# Tuning a minibinder against CutA

The binder covers a patch of CutA where strands and neighboring loops present aromatic side chains among many acidic ones. The target is the divalent-cation tolerance protein CutA from Actinomycetota, and the binder is a helical protein of 91 residues. Every structure and outcome here is computed by a predictive model, not measured.

Target sequence: MTDACVVLTTFENRDQARPVIDALISERLVACVQMMDIESSYTWQGVVEHEPEVLVLIKTTTVVYPMLEKRLAELHPYDVPEILQIPVASGSRAYLAWMAENTR

Starting binder: GEIDLSGFDPEEQAIIRRFARKARRFSRFGARLARRAEEGKSKEAALQFLARLARSARLMGFSETELRQMLRILEDHSPEAAEEVRRALAQ

Predicted structure:
């Protein structure tokens, strides 16, 4: 198990996401952020729904994660946002070193 | 975008706008309910928003007083929708 993790969160659109991402980067809580347009499917009130969203993949470290989670919850437009941490089992040494150097 | 509230009196309009803002802030589900109502651009879309919101109101952190306000507005404009919501809530 490495000292790295990927954090998943979602936004309604890129305009909603960008100021939050910019703040997290400027505060050095994240090394890198990737955004993807996705379609989310789920059942709501008995009906299967398909909804466009933006998935955000945050690269950070396990040490920083508690501070990131708190700050992300404060900045996120939703009261109950998706925030999920996925630990990184392994990665290339150079990339992991870069992540650690950029998250303090 | 805004919900088309032209079919409602000013007090009802203020209540519905407040509930839409609260719903939108709650989660992705509330945001979608509000957006669908904005896109529908009709009294019917606003009533459907209220009906769907009322069915999930307790989950989304609305008070019993707020839920009663939703049901009152529904009853005044669509007694059928209000009854359907009451039936769903009784389960």
């Amino acid at each position: 198990m490495t000292d790295a993790c990927v954090v998943l969160t979602t936004f309604e659109n890129r305009d909603q996401a960008r100021p939050v991402i910019d703040a997290l980067i400027s505060e050095r809580l994240v090394a890198c952020v990737q955004m993807m347009d996705i379609e989310s499917s789920y059942t709501w009130q008995g009906v299967v729904e398909h909804e466009p969203e933006v998935l955000v993949l945050i690269k950070t470290t396990t040490v920083v994660y508690p501070m990131l989670e708190k700050r992300l919850a404060e900045l996120h437009p939703y009261d109950v946002p998706e925030i999920l941490q996925i630990p990184v089992a392994s990665g290339s040494r150079a990339y992991l070193a870069w992540m650690a150097e950029n998250t303090r | 975008g805004e919900i088309d509230l032209s079919g409602f009196d000013p007090e009802e309009q203020a209540i519905i706008r407040r509930f839409a803002r609260k719903a939108r802030r709650f989660s992705r589900f509330g945001a979608r309910l509000a957006r669908r109502a904005e896109e529908g651009k009709s009294k019917e879309a606003a009533l459907q928003f209220l009906a769907r919101l009322a069915r999930s109101a307790r989950l989304m952190g609305f008070s019993e007083t707020e839920l009663r306000q939703m049901l009152r507005i529904l009853e005044d404009h669509s007694p059928e929708a209000a009854e359907e919501v009451r039936r769903a809530l009784a389960q």

The binder's first helix ends against target D79 and V80. Its second lays arginines and a phenylalanine across the strands, and its third meets target W44 and Q45. Each round mutates the working design, the best one so far, and is compared with it.

## Round 1: A31→R + R52→S

Binder A31, in helix 2, rests against target Y78. R52, in helix 3, hydrogen-bonds to target Q45 and forms a salt bridge with E49.

In predicted binding, the pair is neither a gain nor a loss, so the starting design stays. S52 keeps the bonds to Q45 but not the bridge. R31 pairs with target E12, while binder R24 loses that same partner. Gains and losses may simply cancel.

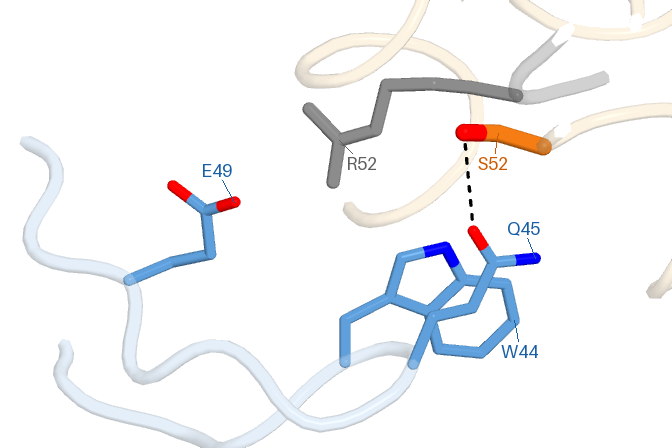
R52→S near target W44, Q45 and E49, with the old side chain gray, the new one orange and target residues blue. Each close-up shows one of several predicted models, with close polar atoms joined by dashes; the text counts only contacts that most of the models share.

## Round 2: F29→L

Binder F29, in helix 2, lies against the rings of target Y42 and W44.

The variant is predicted to bind about as well, and F29 stays. Leucine reaches both rings, and binder R52 and M60 gain contact with W44. A hydrophobic side chain apparently serves here without being aromatic.

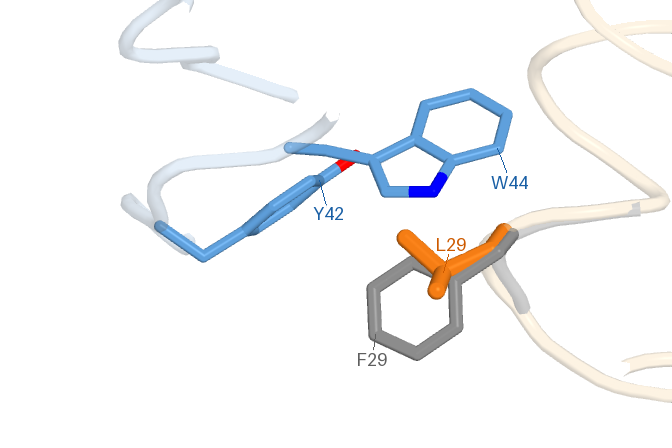
F29→L beside target Y42 and W44.

## Round 3: R25→Q

Binder R25, in helix 1, makes a backbone-to-backbone hydrogen bond with target D79.

The variant's affinity is estimated to be close to that of the working design, which is unchanged. Glutamine preserves the backbone bond and adds another hydrogen bond to D79. An extra polar contact can be worth little, since both partners give up water to make it.

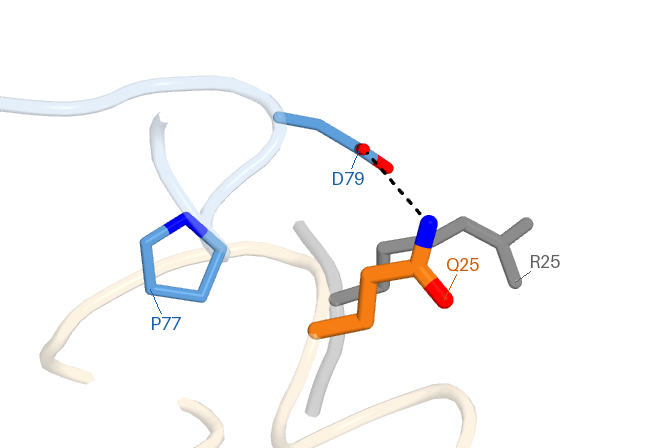
R25→Q near target P77 and D79.

## Round 4: S27→F + R52→Q

Binder S27, in the loop between helices 1 and 2, only grazes target Y78 and V80. R52 holds target Q45 and E49.

Introducing both mutations sharply lowers predicted affinity, and they are discarded. The model cannot place this variant reliably. Phenylalanine may crowd the short loop, and glutamine cannot form a salt bridge, but the two effects cannot be separated.

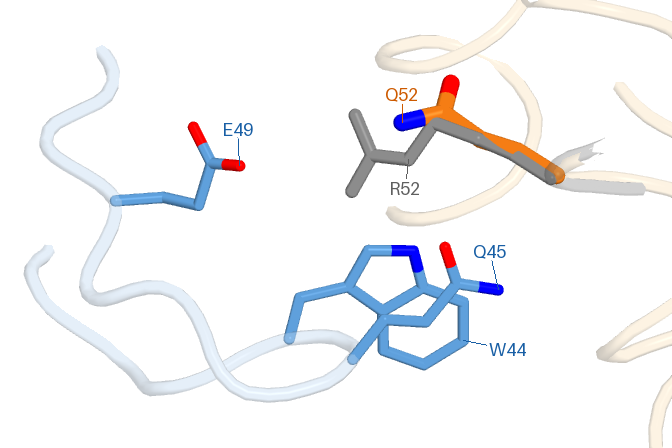
R52→Q near target W44, Q45 and E49, with the variant overlaid on the earlier pose.

## Round 5: R25→N

Binder R25 again meets target D79 through its backbone.

For modelled binding, asparagine is no better or worse, so R25 remains. The backbone bond survives, and binder R28 picks up contact with target Y42. As with glutamine, the main chain seems to do the work at this position.

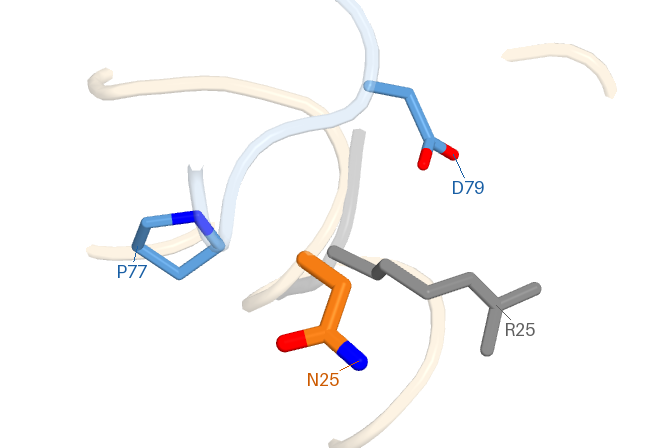
R25→N near target P77 and D79.

## Round 6: R25→K + R32→D

Alongside R25 and its backbone bond to target D79, this round changes binder R32 in helix 2. That arginine hydrogen-bonds to target Y42, lies along Y42, E49 and E51, and pairs with the charge of E49.

This variant is dropped, as it is predicted to bind far worse. No trustworthy complex emerges. Given the tolerance of position 25, the likelier cause is D32, which would bring a negative charge close to the glutamates, though it is not tested alone.

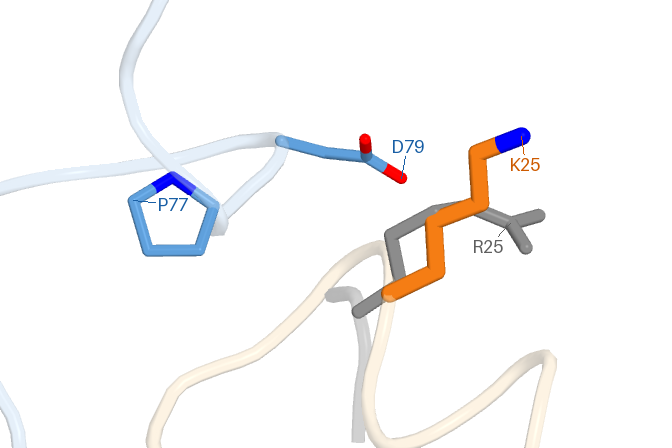
R25→K near target P77 and D79, with the variant superimposed on the earlier pose.

## Round 7: S27→N

The binder's loop serine has only glancing contact with target Y78 and V80.

The variant's affinity is estimated to be higher, and it becomes the working design. N27 settles against V80, while target W44 gains contact with binder R52 and loses it with S56. A modestly larger side chain probably fills space beside V80 that serine leaves open.

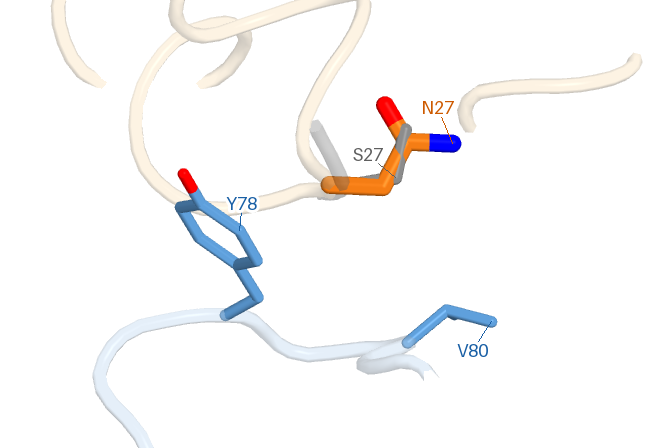
S27→N beside target Y78 and V80.

## Round 8: S56→N

Binder S56, in helix 3, hydrogen-bonds to target Q45.

Introducing asparagine decreases predicted affinity, so serine stays. N56 touches target W44 but makes no bond to Q45. Elsewhere, binder N27 leaves V80, and the salt bridges from R24 to E12 and from R52 to E49 disappear. The larger polar group may nudge the binder out of position.

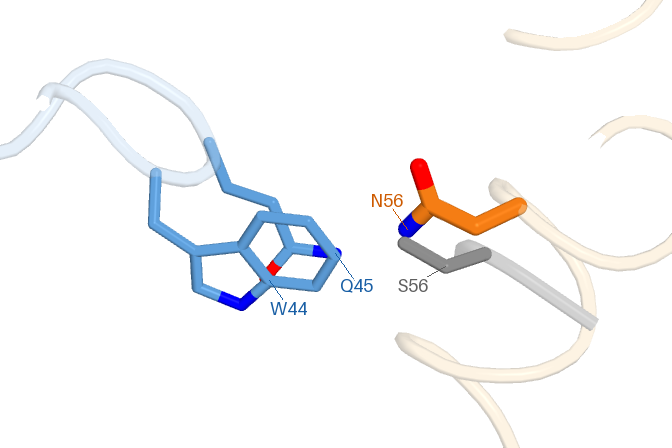
S56→N beside target W44 and Q45.

## Round 9: R35→P + R36→S

Both binder arginines sit in helix 2. R35 forms salt bridges with target E12 and E51, and R36 with E49 and E51.

In terms of predicted binding, this is a large step backward and is not kept. The binder's placement becomes uncertain. The pair removes positive charge facing an acidic patch, and proline, which lacks a backbone NH, may also distort the helix.

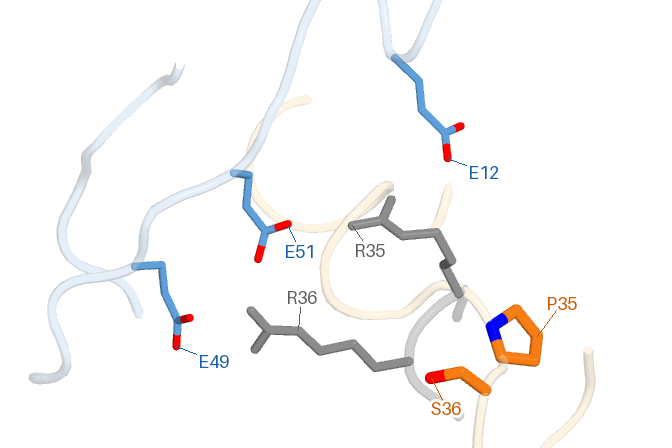
R35→P + R36→S near target E12, E49 and E51, with the variant laid over the earlier pose.

## Round 10: R32→M + S56→A

In the working design, binder R32 hydrogen-bonds to target Y42 and runs along Y42, E49 and E51. S56 bonds to target Q45.

This variant is a keeper, predicted to bind far better, and both mutations join N27 in the working design. M32 retains contact with those neighbors of R32 and also reaches target W44. Binder A56 and M60 now touch W44 too, and R52 bonds to its backbone. R35 gives up target E12 and leans on P52.

The likely gain is a more complete nonpolar enclosure of the tryptophan, worth more than the lost hydrogen bonds. Neither mutation can be credited alone.

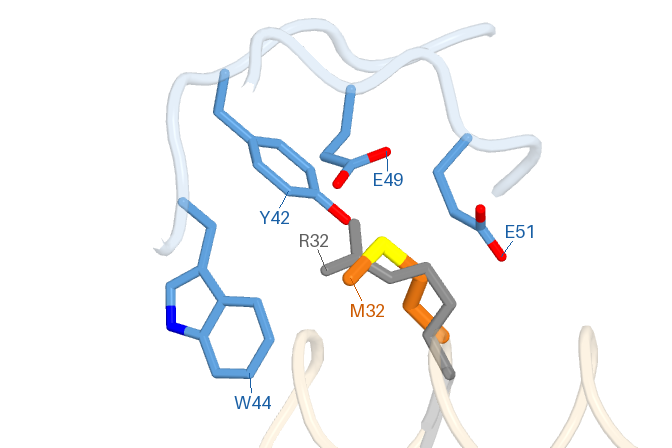
R32→M among target Y42, W44, E49 and E51.

## Round 11: R52→F

Binder R52 now lies against target W44, hydrogen-bonds to its backbone and to Q45, and forms a salt bridge with E49.

The variant's affinity is estimated to be far lower, so R52 is retained. Phenylalanine touches W44 and Q45 but makes none of those polar links. Farther away, binder R28 loses target T10 and E82, and N27 loses V80. Serine kept the Q45 bonds in round 1, which suggests that hydrogen bonding matters here and a ring cannot replace it.

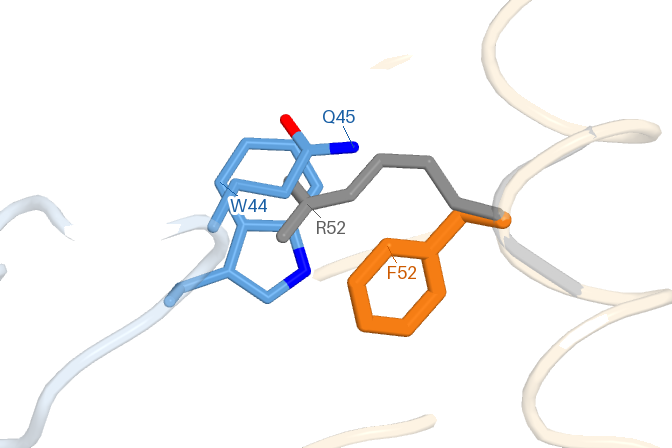
R52→F beside target W44 and Q45, with the old binder overlaid on the new pose.

## Round 12: R36→P

Binder R36 reaches from helix 2 to the carboxylates of target E49 and E51.

Introducing proline greatly decreases predicted affinity, and the mutation is set aside. The model finds no dependable arrangement. Lost charge pairing and a disrupted helix are both plausible, and proline cannot distinguish between them.

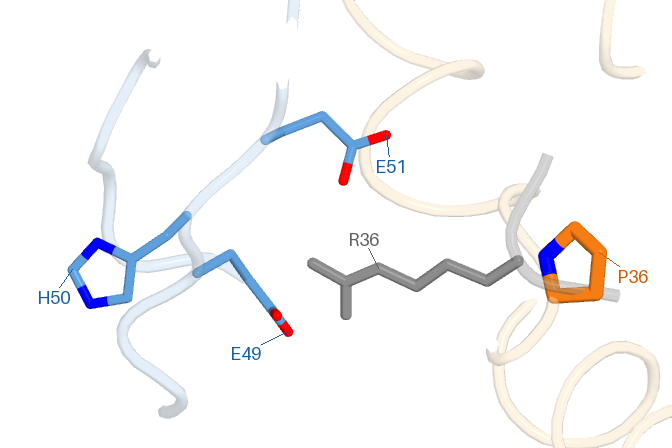
R36→P near target E49, H50 and E51, with the variant superimposed on the earlier pose.

## Round 13: R35→I

Binder R35 forms a salt bridge with target E51 and rests against P52.

For computed binding, isoleucine is a major setback, and R35 stays. The resulting complex is too uncertain to read. This lone mutation points to the arginine itself, since a short, branched hydrocarbon offers a glutamate neither charge nor hydrogen bonds.

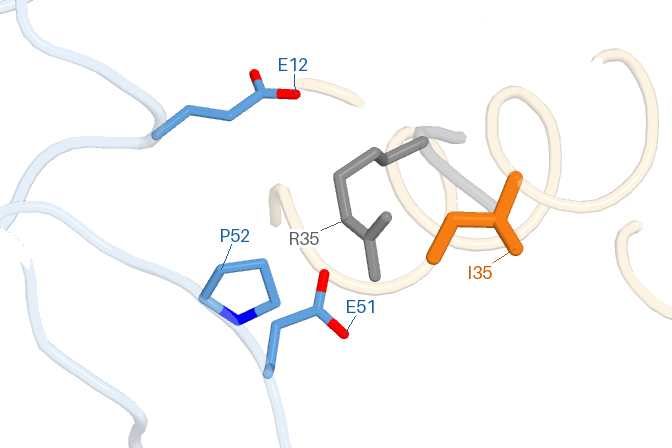
R35→I near target E12, E51 and P52, with the variant laid over the earlier pose.

## Round 14: M32→H + R35→N

Binder M32 nestles among target Y42, W44, E49 and E51, while R35 meets E51 and P52.

The variant is rejected, with binding predicted to be much weaker. H32 hydrogen-bonds to E49 and E51 but leaves both aromatic rings, and N35 bonds to target E12 instead of E51. Binder F29 and M60 also lose W44. The new hydrogen bonds seem a poor exchange for nonpolar contact and a salt bridge, though each mutation's share is unknown.

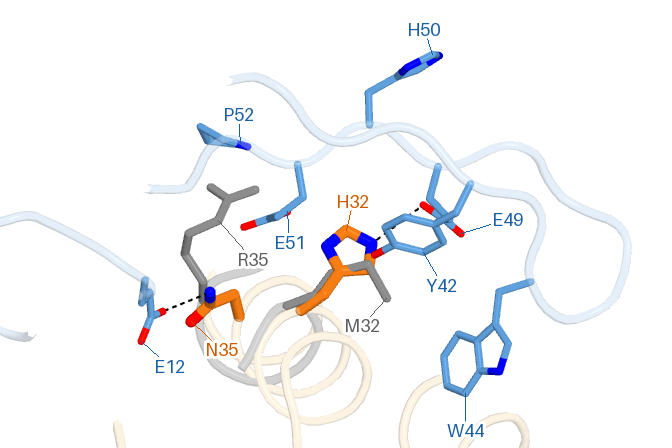
M32→H + R35→N among target E12, Y42, W44, E49, E51 and P52.

## Round 15: R28→N

Binder R28, at the start of helix 2, hydrogen-bonds to target T10 and forms salt bridges with E53 and E82.

The variant's affinity is estimated to fall far below that of the working design, which stands. No convincing binding mode is found. Asparagine is neutral and probably too short to span the partners that arginine links.

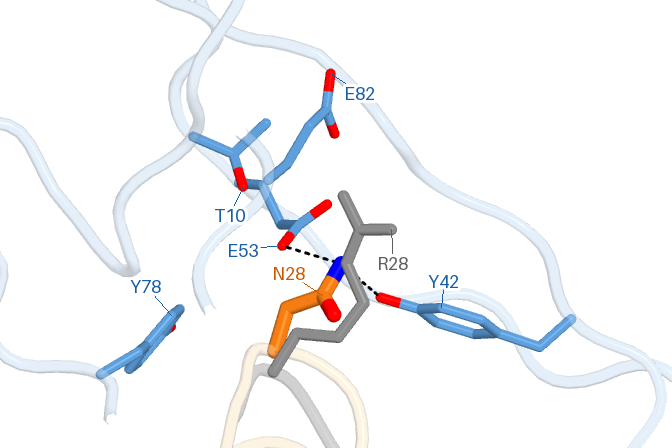
R28→N near target T10, Y42, E53, Y78 and E82.

## Round 16: R35→A + R36→F

Binder R35 contacts target E51 and P52, and R36 pairs with E49 and E51.

Introducing these mutations cuts predicted affinity steeply, so both arginines remain. The model cannot settle on a placement. Alanine and phenylalanine both fit into helices, so lost charge pairing is a likelier explanation than a broken helix.

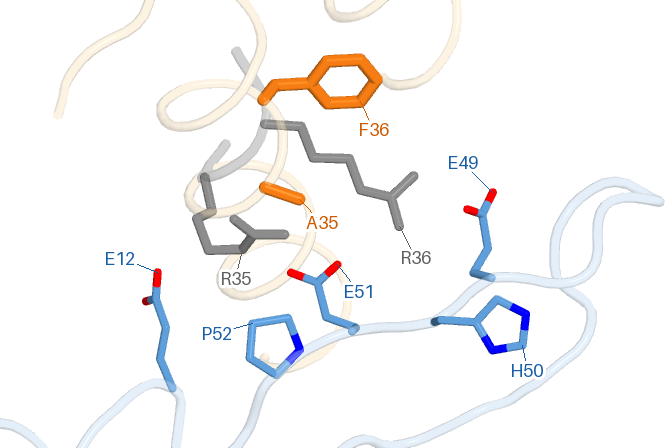
R35→A + R36→F near target E12, E49, H50, E51 and P52, with the variant overlaid on the earlier pose.

## Round 17: L33→Y

Binder L33, in helix 2, sits against target W44.

In predicted binding, tyrosine is a large step down and is not adopted. Y33 touches W44 and even hydrogen-bonds to it, but binder M32 and R52 lose their hold on that residue. The bulkier ring probably displaces its neighbors around the tryptophan.

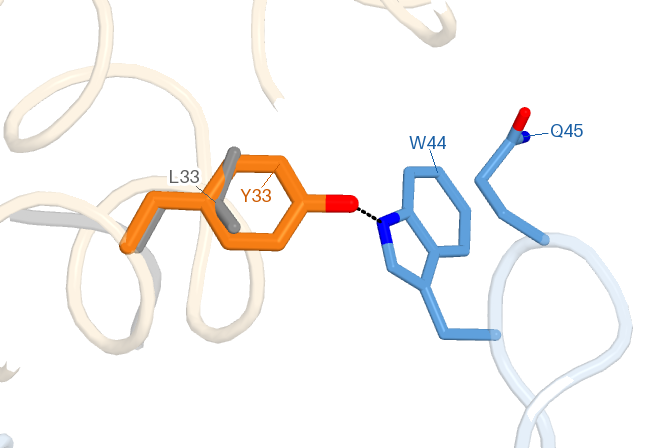
L33→Y beside target W44 and Q45.

## Round 18: F29→P + R55→L

Binder F29 lies against target Y42 and W44, and R55, in helix 3, against Q45.

This variant is dropped because it is predicted to bind far worse. P29 keeps W44 but loses Y42, and L55 hardly reaches Q45. Binder M60 slips off W44, and R52 loses its bond to that residue's backbone. Leucine covered both rings in round 2, so proline may be too small or may bend the helix. The leucine at 55 could also contribute.

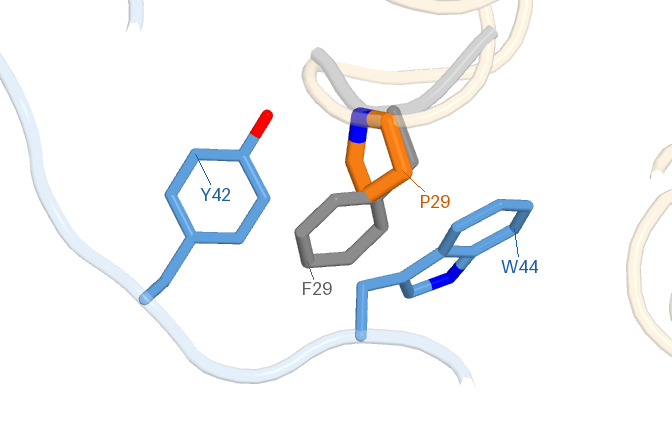
F29→P beside target Y42 and W44.

## What this target wants from a binder

The best design comes from round 10 and carries S27→N + R32→M + S56→A. It is predicted to bind far better than the starting design, with a confidently modelled interface.

Final binder: GEIDLSGFDPEEQAIIRRFARKARRFNRFGAMLARRAEEGKSKEAALQFLARLARAARLMGFSETELRQMLRILEDHSPEAAEEVRRALAQ

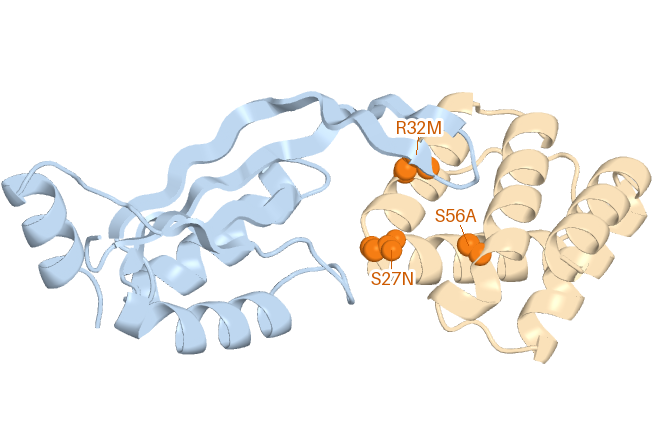
The whole final complex, with the target pale blue, the binder pale orange and the side chains that differ from the start as orange spheres.

The predictions favor a fitted nonpolar pocket around target W44, built from binder F29, M32, L33, A56 and M60, with F29 and M32 also covering Y42. Leucine can serve at 29 in the starting design. Methionine at 32 and alanine at 56 are supported as a pair.

Around that pocket, they favor long, positive side chains: binder R28 for target T10, E53 and E82, R35 for E51, and R36 for E49 and E51. The evidence is clearest at 28 and 35, since 36 is changed alone only to proline. Position 52 appears to need hydrogen bonding to target Q45, which arginine combines with a salt bridge and contact with W44.

At the target's D79 and V80 loop, binder positions 25 and 26 bond through their backbones. Position 25 accepts glutamine or asparagine, and asparagine is preferred over serine at 27.

The predictions argue against proline in helix 2, acidic residues facing the glutamates, removal of the arginines at 28, 35 and 36, and bulkier replacements at 33 or 56. Above all, they disfavor a new hydrogen bond that comes at the cost of the fit around W44.